Designing a minibinder against a porin family protein

The target is a porin family protein from Sphingomonadales: MRLFAASLLLSAFATPAFAQDSDKPFEGASATAITGVDFTSEPGNNATGVIYGGQLGYDVQRGKTVFGVEGEVTGSSSKGCGGSAIFSYCSKQDRDLYVGGKIGRVVGDSTLLYAKVGYTNNRLTGSYVDNTTTPATSGSGSNVLDGVRGGVGVEQKLGKSLSLKAEYRYSNYEGSYSRNQGVVGLGFHF

The starting binder is: DEEVERLIAMGLLVVEILLSLAEKFEKKGSPNSLKAAEVLKAGAEIIYGTVLEIEEEDEEENQ

Predicted starting complex, target first:
């Protein structure tokens, strides 16, 4: 399985298009800068923040149908705190990685409606303050959570190379941790 | 033709990636991991079904 999949990947990327075809506006490699809002949820601790990062994608298009793969790395300012006056804790977003697949349909000449699903890996930094001791104690550490992400979006070409996208996604991780995100992006198609 | 073959190849690549990731979650075996695997398999099934429709349409056009 893995050797066969690696061979398919090499074949798919070993013959890249040297020039983009104007009849296939979403064909090929792309890079997208994204930003948006990040809503994180876990039992007793919800947070809101700004998400920012980048995506690399490779799409194959025929007619109105697109299949693709995408990788993404993001950071977020989301931080949530909970607990009591005698014991408090905070959970802060560190970084998130994503890899997944995409299916899309071109509407009109230059607009793509798409759905995606894949694997996400999220690193969180946790901290606490314990006032039941004298003096108070505190600590921090990181935890890495695996998850699944699904999303939908629209991408509008603005010319041959540039695109604008809006995307909504939901991620569910280990430990009842979840994220809802709305992002916009500015893409470059090679 | 070549465009159809490329589209089908990419679709099958996405299916393989999603199924590979689903296996990762199945090996963990927790209830939440098994649910994640089912989501990935459902995505793979949708894409694979679309690949089959494309293959049928292509065969009909060539007849």
């Amino acid at each position: 399985m893995r050797l066969f999949a690696a061979s398919l990947l090499l074949s798919a990327f070993a013959t890249p298009a040297f020039a983009q075809d104007s009849d296939k506006p979403f064909e090929g490699a792309s890079a997208t800068a994204i930003t948006g809002v990040d809503f994180t949820s876990e039992p007793g601790n919800n947070a809101t923040g700004v998400i920012y990062g980048g995506q690399l994608g490779y799409d194959v298009q025929r007619g109105k149908t697109v299949f693709g793969v995408e990788g993404e790395v993001t950071g977020s300012s989301s931080k949530g705190c909970g607990g009591s006056a005698i014991f408090s804790y905070c959970s802060k977003q560190d970084r998130d990685l994503y890899v997944g697949g995409k299916i899309g349909r071109v509407v009109g000449d230059s607009t793509l409606l798409y759905a995606k699903v894949g694997y996400t890996n999220n690193r969180l930094t946790g901290s606490y303050v314990d006032n039941t001791t004298t003096p108070a104690t505190s600590g921090s550490g990181s935890n890495v959570l695996d998850g699944v992400r699904g999303g939908v979006g629209v991408e509008q070409k603005l010319g041959k190379s540039l695109s604008l996208k809006a995307e909504y996604r939901y991620s569910n991780y280990e430990g009842s941790y979840s994220r809802n995100q709305g992002v916009v992006g500015l893409g470059f198609h090679f | 033709d070549e465009e159809v073959e490329r589209l089908i190849a990419m679709g099958l690549l996405v299916v393989e990636i999603l199924l590979s990731l689903a296996e990762k979650f199945e090996k963990k075996g927790s209830p939440n991991s098994l649910k994640a695997a089912e989501v990935l398999k459902a995505g793979a099934e949708i894409i694979y079904g679309t690949v089959l429709e494309i293959e049928e349409e292509d065969e009909e056009e060539n007849q």

All structures and outcomes here are predicted by computation, and none has been measured in an experiment.

1. What happens if we change the binder's glutamate 16 to aspartate, given that Glu16 has no lasting contact with the target? Predicted affinity stays about the same. Asp16 makes no steady contact either, so shortening the side chain while keeping its charge probably leaves the interface undisturbed. The starting design remains the incumbent, the best design so far, on which each new mutant is built.

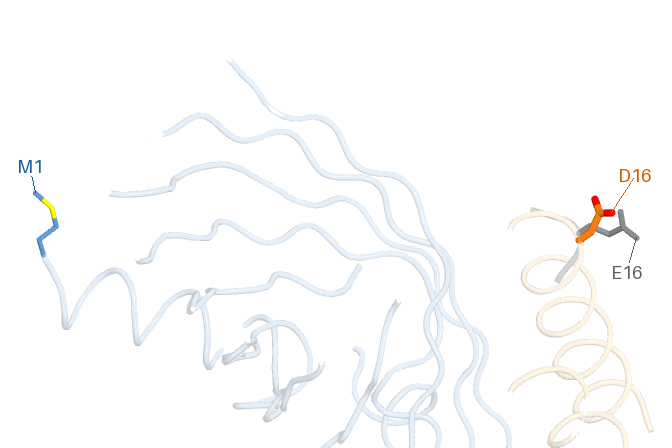
Glutamate 16 to aspartate is shown with target Met1, with the old side chain in gray, the new one in orange and the target in blue. These views use one predicted model apiece and draw its polar contacts as dashes; the text goes by what most predictions agree on, which may be fewer bonds.

2. On the binder's second helix, Asn32 hydrogen-bonds to target Asn172 and the backbone of target Tyr173. What follows from changing asparagine 32 to isoleucine? The mutant is a poorer predicted binder and is set aside. It cannot be placed on the target with confidence, but a hydrocarbon side chain cannot form those hydrogen bonds, and their loss is a plausible cause.

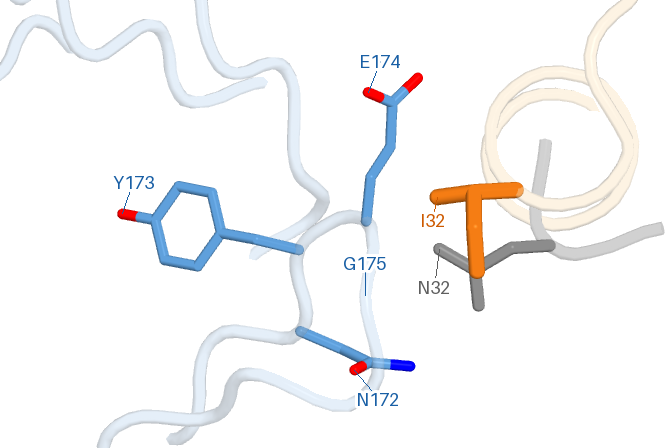
Asparagine 32 to isoleucine is shown with target Asn172, Tyr173, Glu174 and Gly175.

3. Val14, on the binder's first helix, rests against target Gly101. How does the design respond to changing valine 14 to tyrosine? Predicted affinity decreases sharply, and the incumbent stands. No reliable bound arrangement emerges. Glycine has no side chain, so the helix can lie close to the target strand here, and a long, rigid phenol side chain probably does not fit the gap.

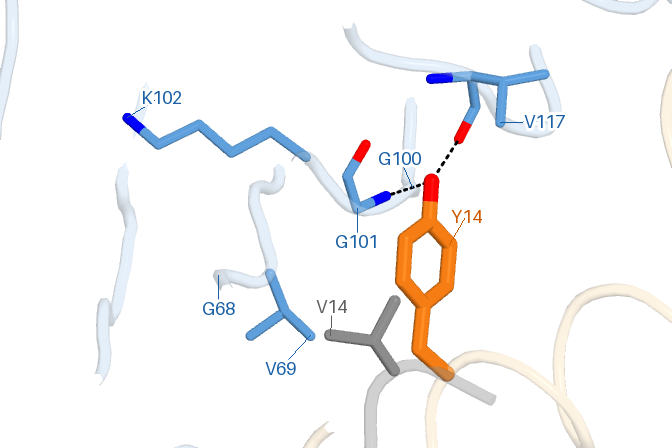
Valine 14 to tyrosine is shown with target Gly68, Val69, Gly100, Gly101, Lys102 and Val117.

4. The binder's Gly11 only grazes target Phe67. What should we expect from changing glycine 11 to threonine? The replacement is predicted to be strongly deleterious, so glycine stays. The mutant's position on the target is uncertain. A likely explanation is that the absence of a side chain leaves room for Phe67, which branched threonine would crowd.

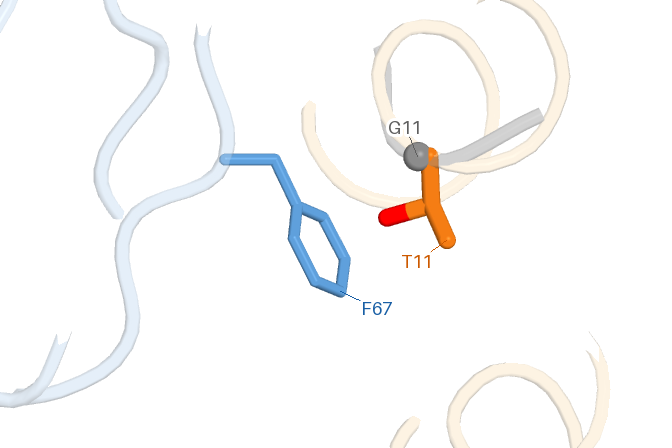
Glycine 11 to threonine is shown with target Phe67, with the mutant laid onto the earlier design's pose.

5. Suppose we change glycine 11 to glutamate, again beside target Phe67, and also alanine 36 to serine, where the second helix meets target Val148. How does this mutant compare? It is a much poorer predicted binder and is dropped. No dependable pose is available to inspect. Glutamate may crowd Phe67, as suspected for threonine, and serine brings a hydroxyl to a nonpolar contact, but their effects cannot be separated.

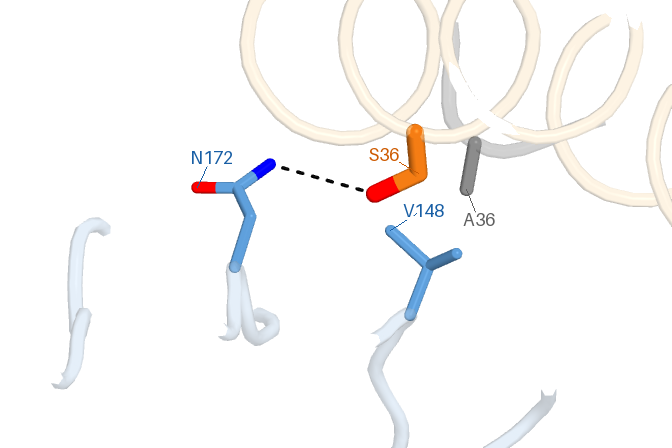
Alanine 36 to serine is shown with target Val148 and Asn172.

6. Does charge matter at the binder's Glu16, which has no steady partner on the target? Changing glutamate 16 to glutamine is predicted to be neutral, and the incumbent is kept. Gln16 also stays free of the target. Elsewhere, binder Val39 loses its contact with target Val148 at no evident cost. Position 16 appears not to need a negative charge.

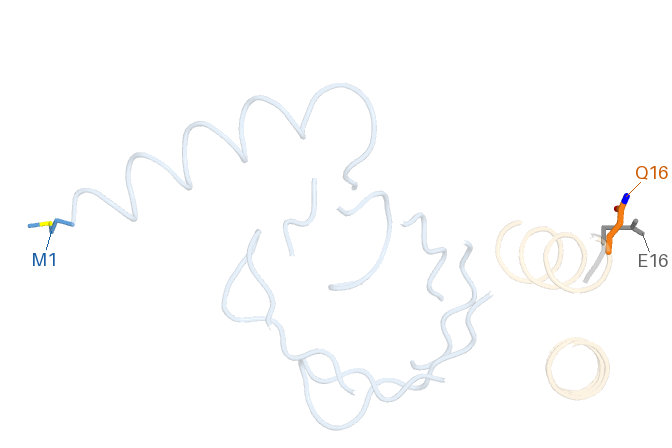
Glutamate 16 to glutamine is shown with target Met1.

7. What if we change that same uninvolved glutamate 16 to lysine, together with isoleucine 47 to leucine, where the second helix lies against target Phe67? The pair is expected to reduce affinity greatly, and neither replacement is kept. The modelled complex is too uncertain to give contacts. The earlier tolerance at position 16 casts suspicion on leucine's different branching, but a charge reversal is more drastic than aspartate or glutamine, so the cause remains open.

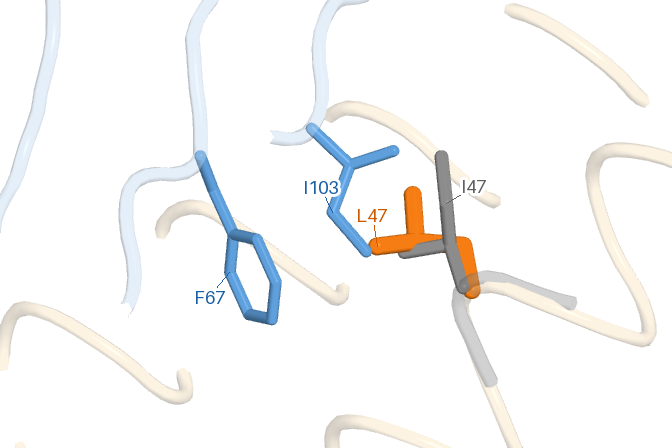
Isoleucine 47 to leucine is shown with target Phe67 and Ile103.

8. Leu13, on the binder's first helix, makes no consistent contact with the target. What does changing leucine 13 to tyrosine do? It leaves predicted affinity essentially unchanged, so leucine is retained. Tyr13 does reach target Val69, and binder Ile47 gains a contact with target Ile103. Perhaps the ring sits too near the rim to bury much surface; added contacts need not mean a better design.

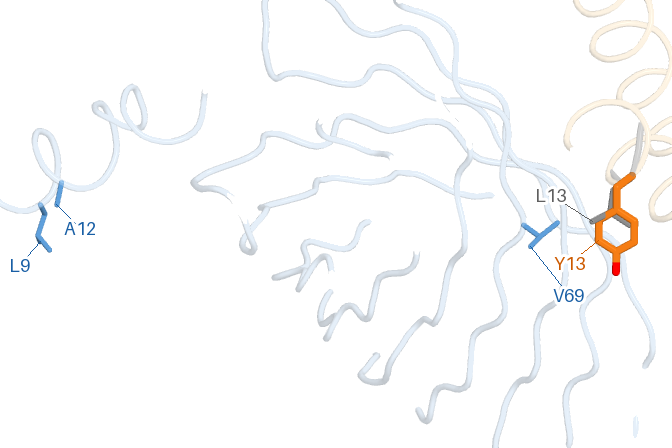
Leucine 13 to tyrosine is shown with target Leu9, Ala12 and Val69.

9. Farther along the first helix, binder Leu21 leans on target Tyr119. What comes of changing leucine 21 to phenylalanine? Predicted affinity increases greatly, and this mutant becomes the incumbent. Phe21 keeps the contact with Tyr119 and extends to target Val99. The broader aromatic side chain probably covers a hydrophobic patch that leucine only partly fills.

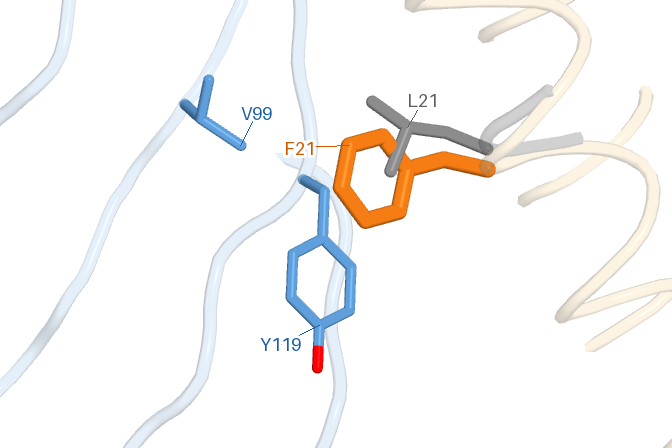
Leucine 21 to phenylalanine is shown with target Val99 and Tyr119.

10. Binder Glu3 forms a salt bridge with target Lys24, while binder Ile54 touches target Phe67. With Phe21 in place, what is the effect of changing glutamate 3 to histidine and isoleucine 54 to valine? The combination is predicted to be deleterious and is discarded. His3 lies against target Lys24 and hydrogen-bonds to it, but the salt bridge is gone, and the shorter Val54 has no steady contact. Either loss, or both, could be responsible.

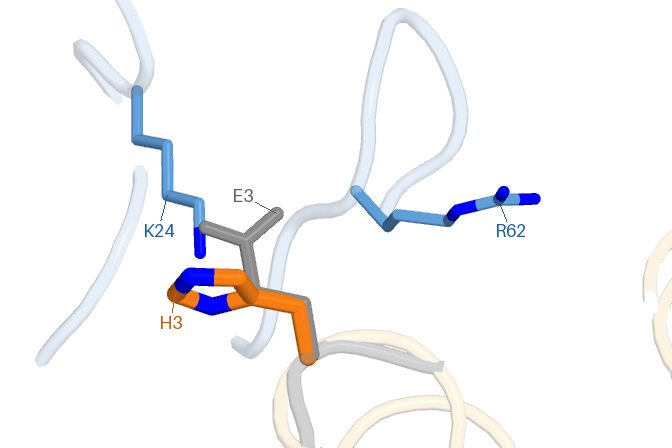
Glutamate 3 to histidine is shown with target Lys24 and Arg62.

11. The binder's Leu7 nestles among target Val60, Arg62, Thr65 and Phe67. Where does changing leucine 7 to threonine leave us? We get a poorer predicted binder, and the incumbent holds. Thr7 still meets Arg62 and Phe67 but gives up Val60 and Thr65. A shorter, more polar side chain seems unable to fill this site.

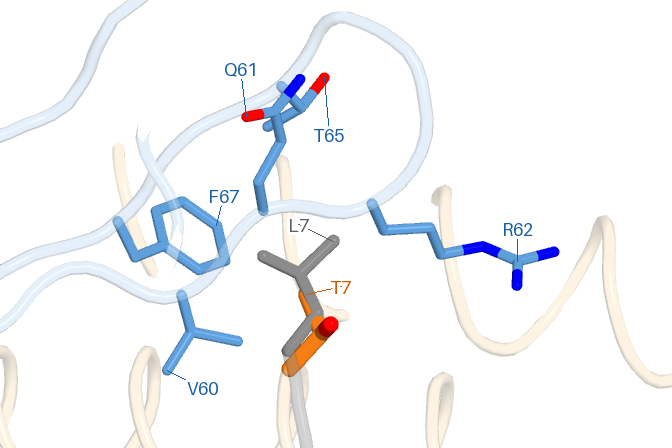
Leucine 7 to threonine is shown with target Val60, Gln61, Arg62, Thr65 and Phe67.

12. In the incumbent, Leu13 just brushes target Val69. What happens on changing leucine 13 to aspartate? Little change in affinity is expected, and the replacement is not carried forward. Asp13 has no stable contact with the target. Since both a large aromatic residue and a small charged one are tolerated, position 13 probably contributes little to the interface.

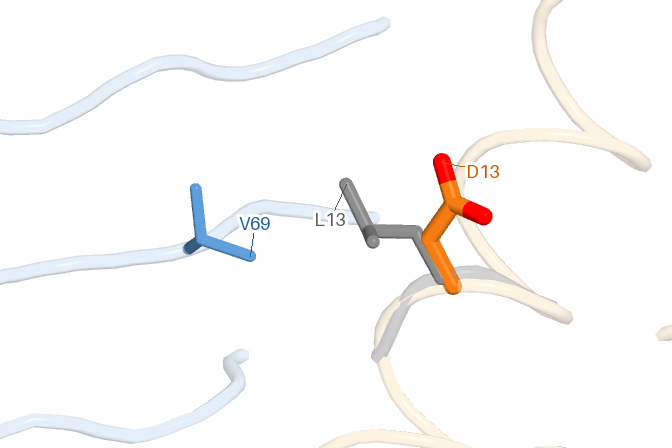
Leucine 13 to aspartate is shown with target Val69.

13. Return to binder Glu3, paired with target Lys24, and binder Val14, over target Gly101. What if we change glutamate 3 to aspartate and valine 14 to isoleucine? Together they are expected to enhance affinity, and both join Phe21 in the new incumbent. Asp3 preserves the salt bridge and also touches target Arg62. Ile14 spans target Phe67, Gly68 and Gly101, and binder Met10 picks up target Val69. Fuller packing with the charge pair intact is a reasonable explanation, though neither replacement can be credited alone.

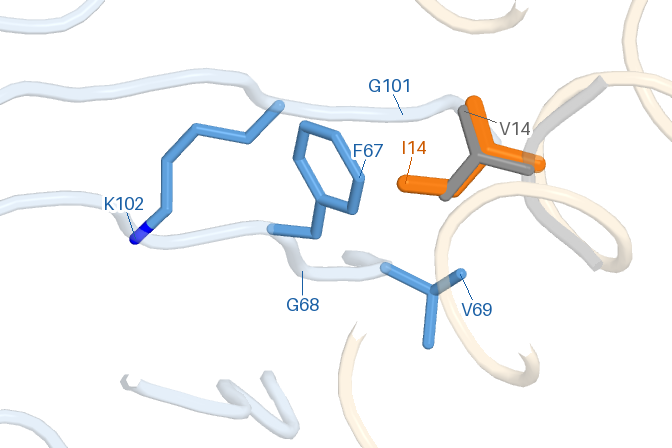
Valine 14 to isoleucine is shown with target Phe67, Gly68, Val69, Gly101 and Lys102.

14. Binder Arg6 forms a salt bridge with target Glu27, rests on target Val60 and sits near the like charge of target Lys24. How do we fare on changing arginine 6 to tryptophan while returning isoleucine 14 to valine, over target Phe67, Gly68 and Gly101? Predicted affinity decreases steeply, so Arg6 and Ile14 stay. Trp6 hardly reaches Val60 and cannot form the salt bridge, Val14 retains only Gly101, and binder Asp3 loses target Arg62. Lost charge pairing and thinner packing may both contribute.

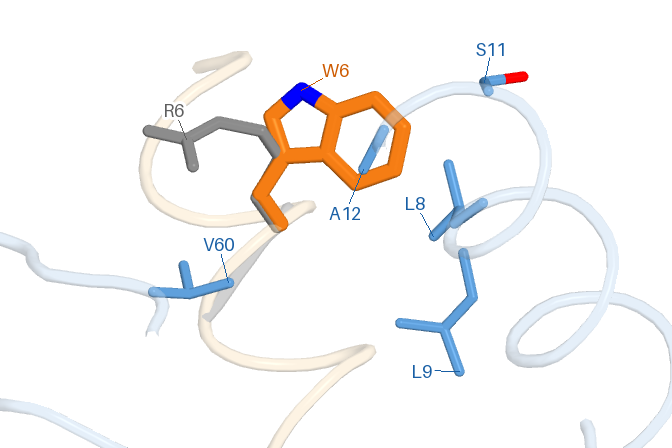
Arginine 6 to tryptophan is shown with target Leu8, Leu9, Ser11, Ala12 and Val60, with the old binder laid onto the new pose.

15. What about changing leucine 7 to methionine, in the site lined by target Val60, Arg62, Thr65 and Phe67? This replacement is predicted to be beneficial, and the mutant takes over as incumbent. Met7 keeps all those neighbors and adds target Gln61. Binder Lys28 now packs against target Asp146 and binder Ile54 against target Arg62, while binder Arg6 leaves Val60. Taken with the threonine result, this suggests that the site suits a long, adaptable, nonpolar side chain.

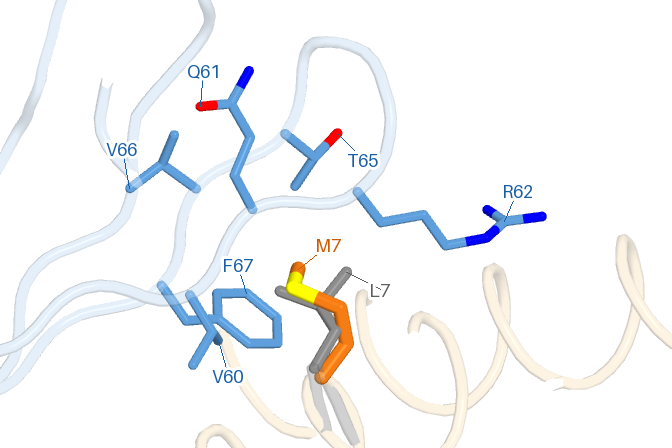
Leucine 7 to methionine is shown with target Val60, Gln61, Arg62, Thr65, Val66 and Phe67.

16. Binder Ile14 covers target Phe67, Gly68 and Gly101. What does changing isoleucine 14 to methionine bring? The result is a poorer predicted binder, and isoleucine is kept. Met14 holds the same contacts and reaches target Lys102, but packing is lost between binder Lys28 and target Asp146, and between binder Ile47 and target Ile103. The longer side chain may shift how the helices sit, in keeping with the limited room inferred from tyrosine.

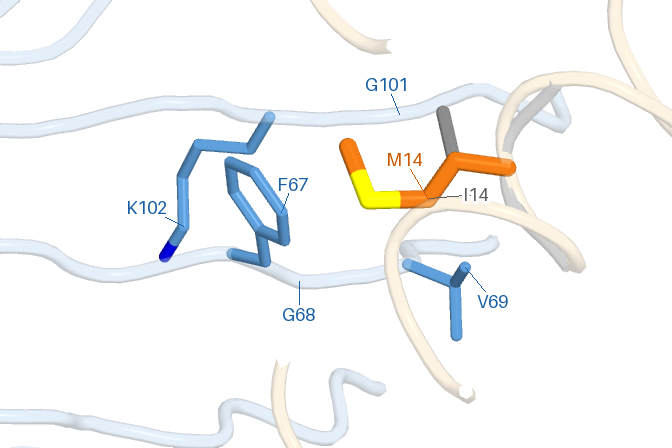
Isoleucine 14 to methionine is shown with target Phe67, Gly68, Val69, Gly101 and Lys102.

The best design overall is mutant 15, a far better predicted binder than the start, with a confidently modelled interface. It carries glutamate 3 to aspartate, leucine 7 to methionine, valine 14 to isoleucine and leucine 21 to phenylalanine.

Its sequence is: DEDVERMIAMGLLIVEILLSFAEKFEKKGSPNSLKAAEVLKAGAEIIYGTVLEIEEEDEEENQ

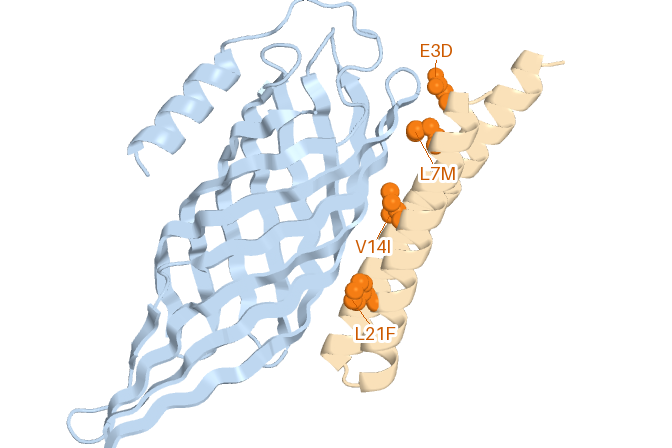
The final complex is shown with the target in pale blue, the binder in pale orange and the side chains that differ from the start as orange spheres.

What, then, does this target want from a binder? The predictions favor a closely fitted hydrophobic face laid across its strands. On the binder's first helix, that means a long nonpolar side chain at position 7, among target Val60, Arg62 and Phe67; a compact, branched one at 14, over target Gly68 and Gly101; and an aromatic ring at 21, against target Val99 and Tyr119. Binder Met10, Leu18 and Phe25, never varied, extend this face. From the binder's second helix, Ile47, Thr50, Val51 and Ile54 gather around target Phe67, while Ala36, Val39 and Leu40 cover target Val148.

At the ends of this face, the predictions favor keeping polar partners: binder Asn32 for target Asn172 and Tyr173 and, on the less direct evidence of paired replacements, an acidic residue at binder position 3 for target Lys24 and binder Arg6 for target Glu27. The final model also pairs binder Lys28 with target Asp146 and Glu174, and binder Glu57 and Glu61 with target Arg62.

The predictions argue against giving up the binder's Gly11, placing a long or bulky side chain at 14, a short polar one at 7 or a nonpolar one at 32. Single replacements at binder positions 13 and 16 make little difference to predicted affinity.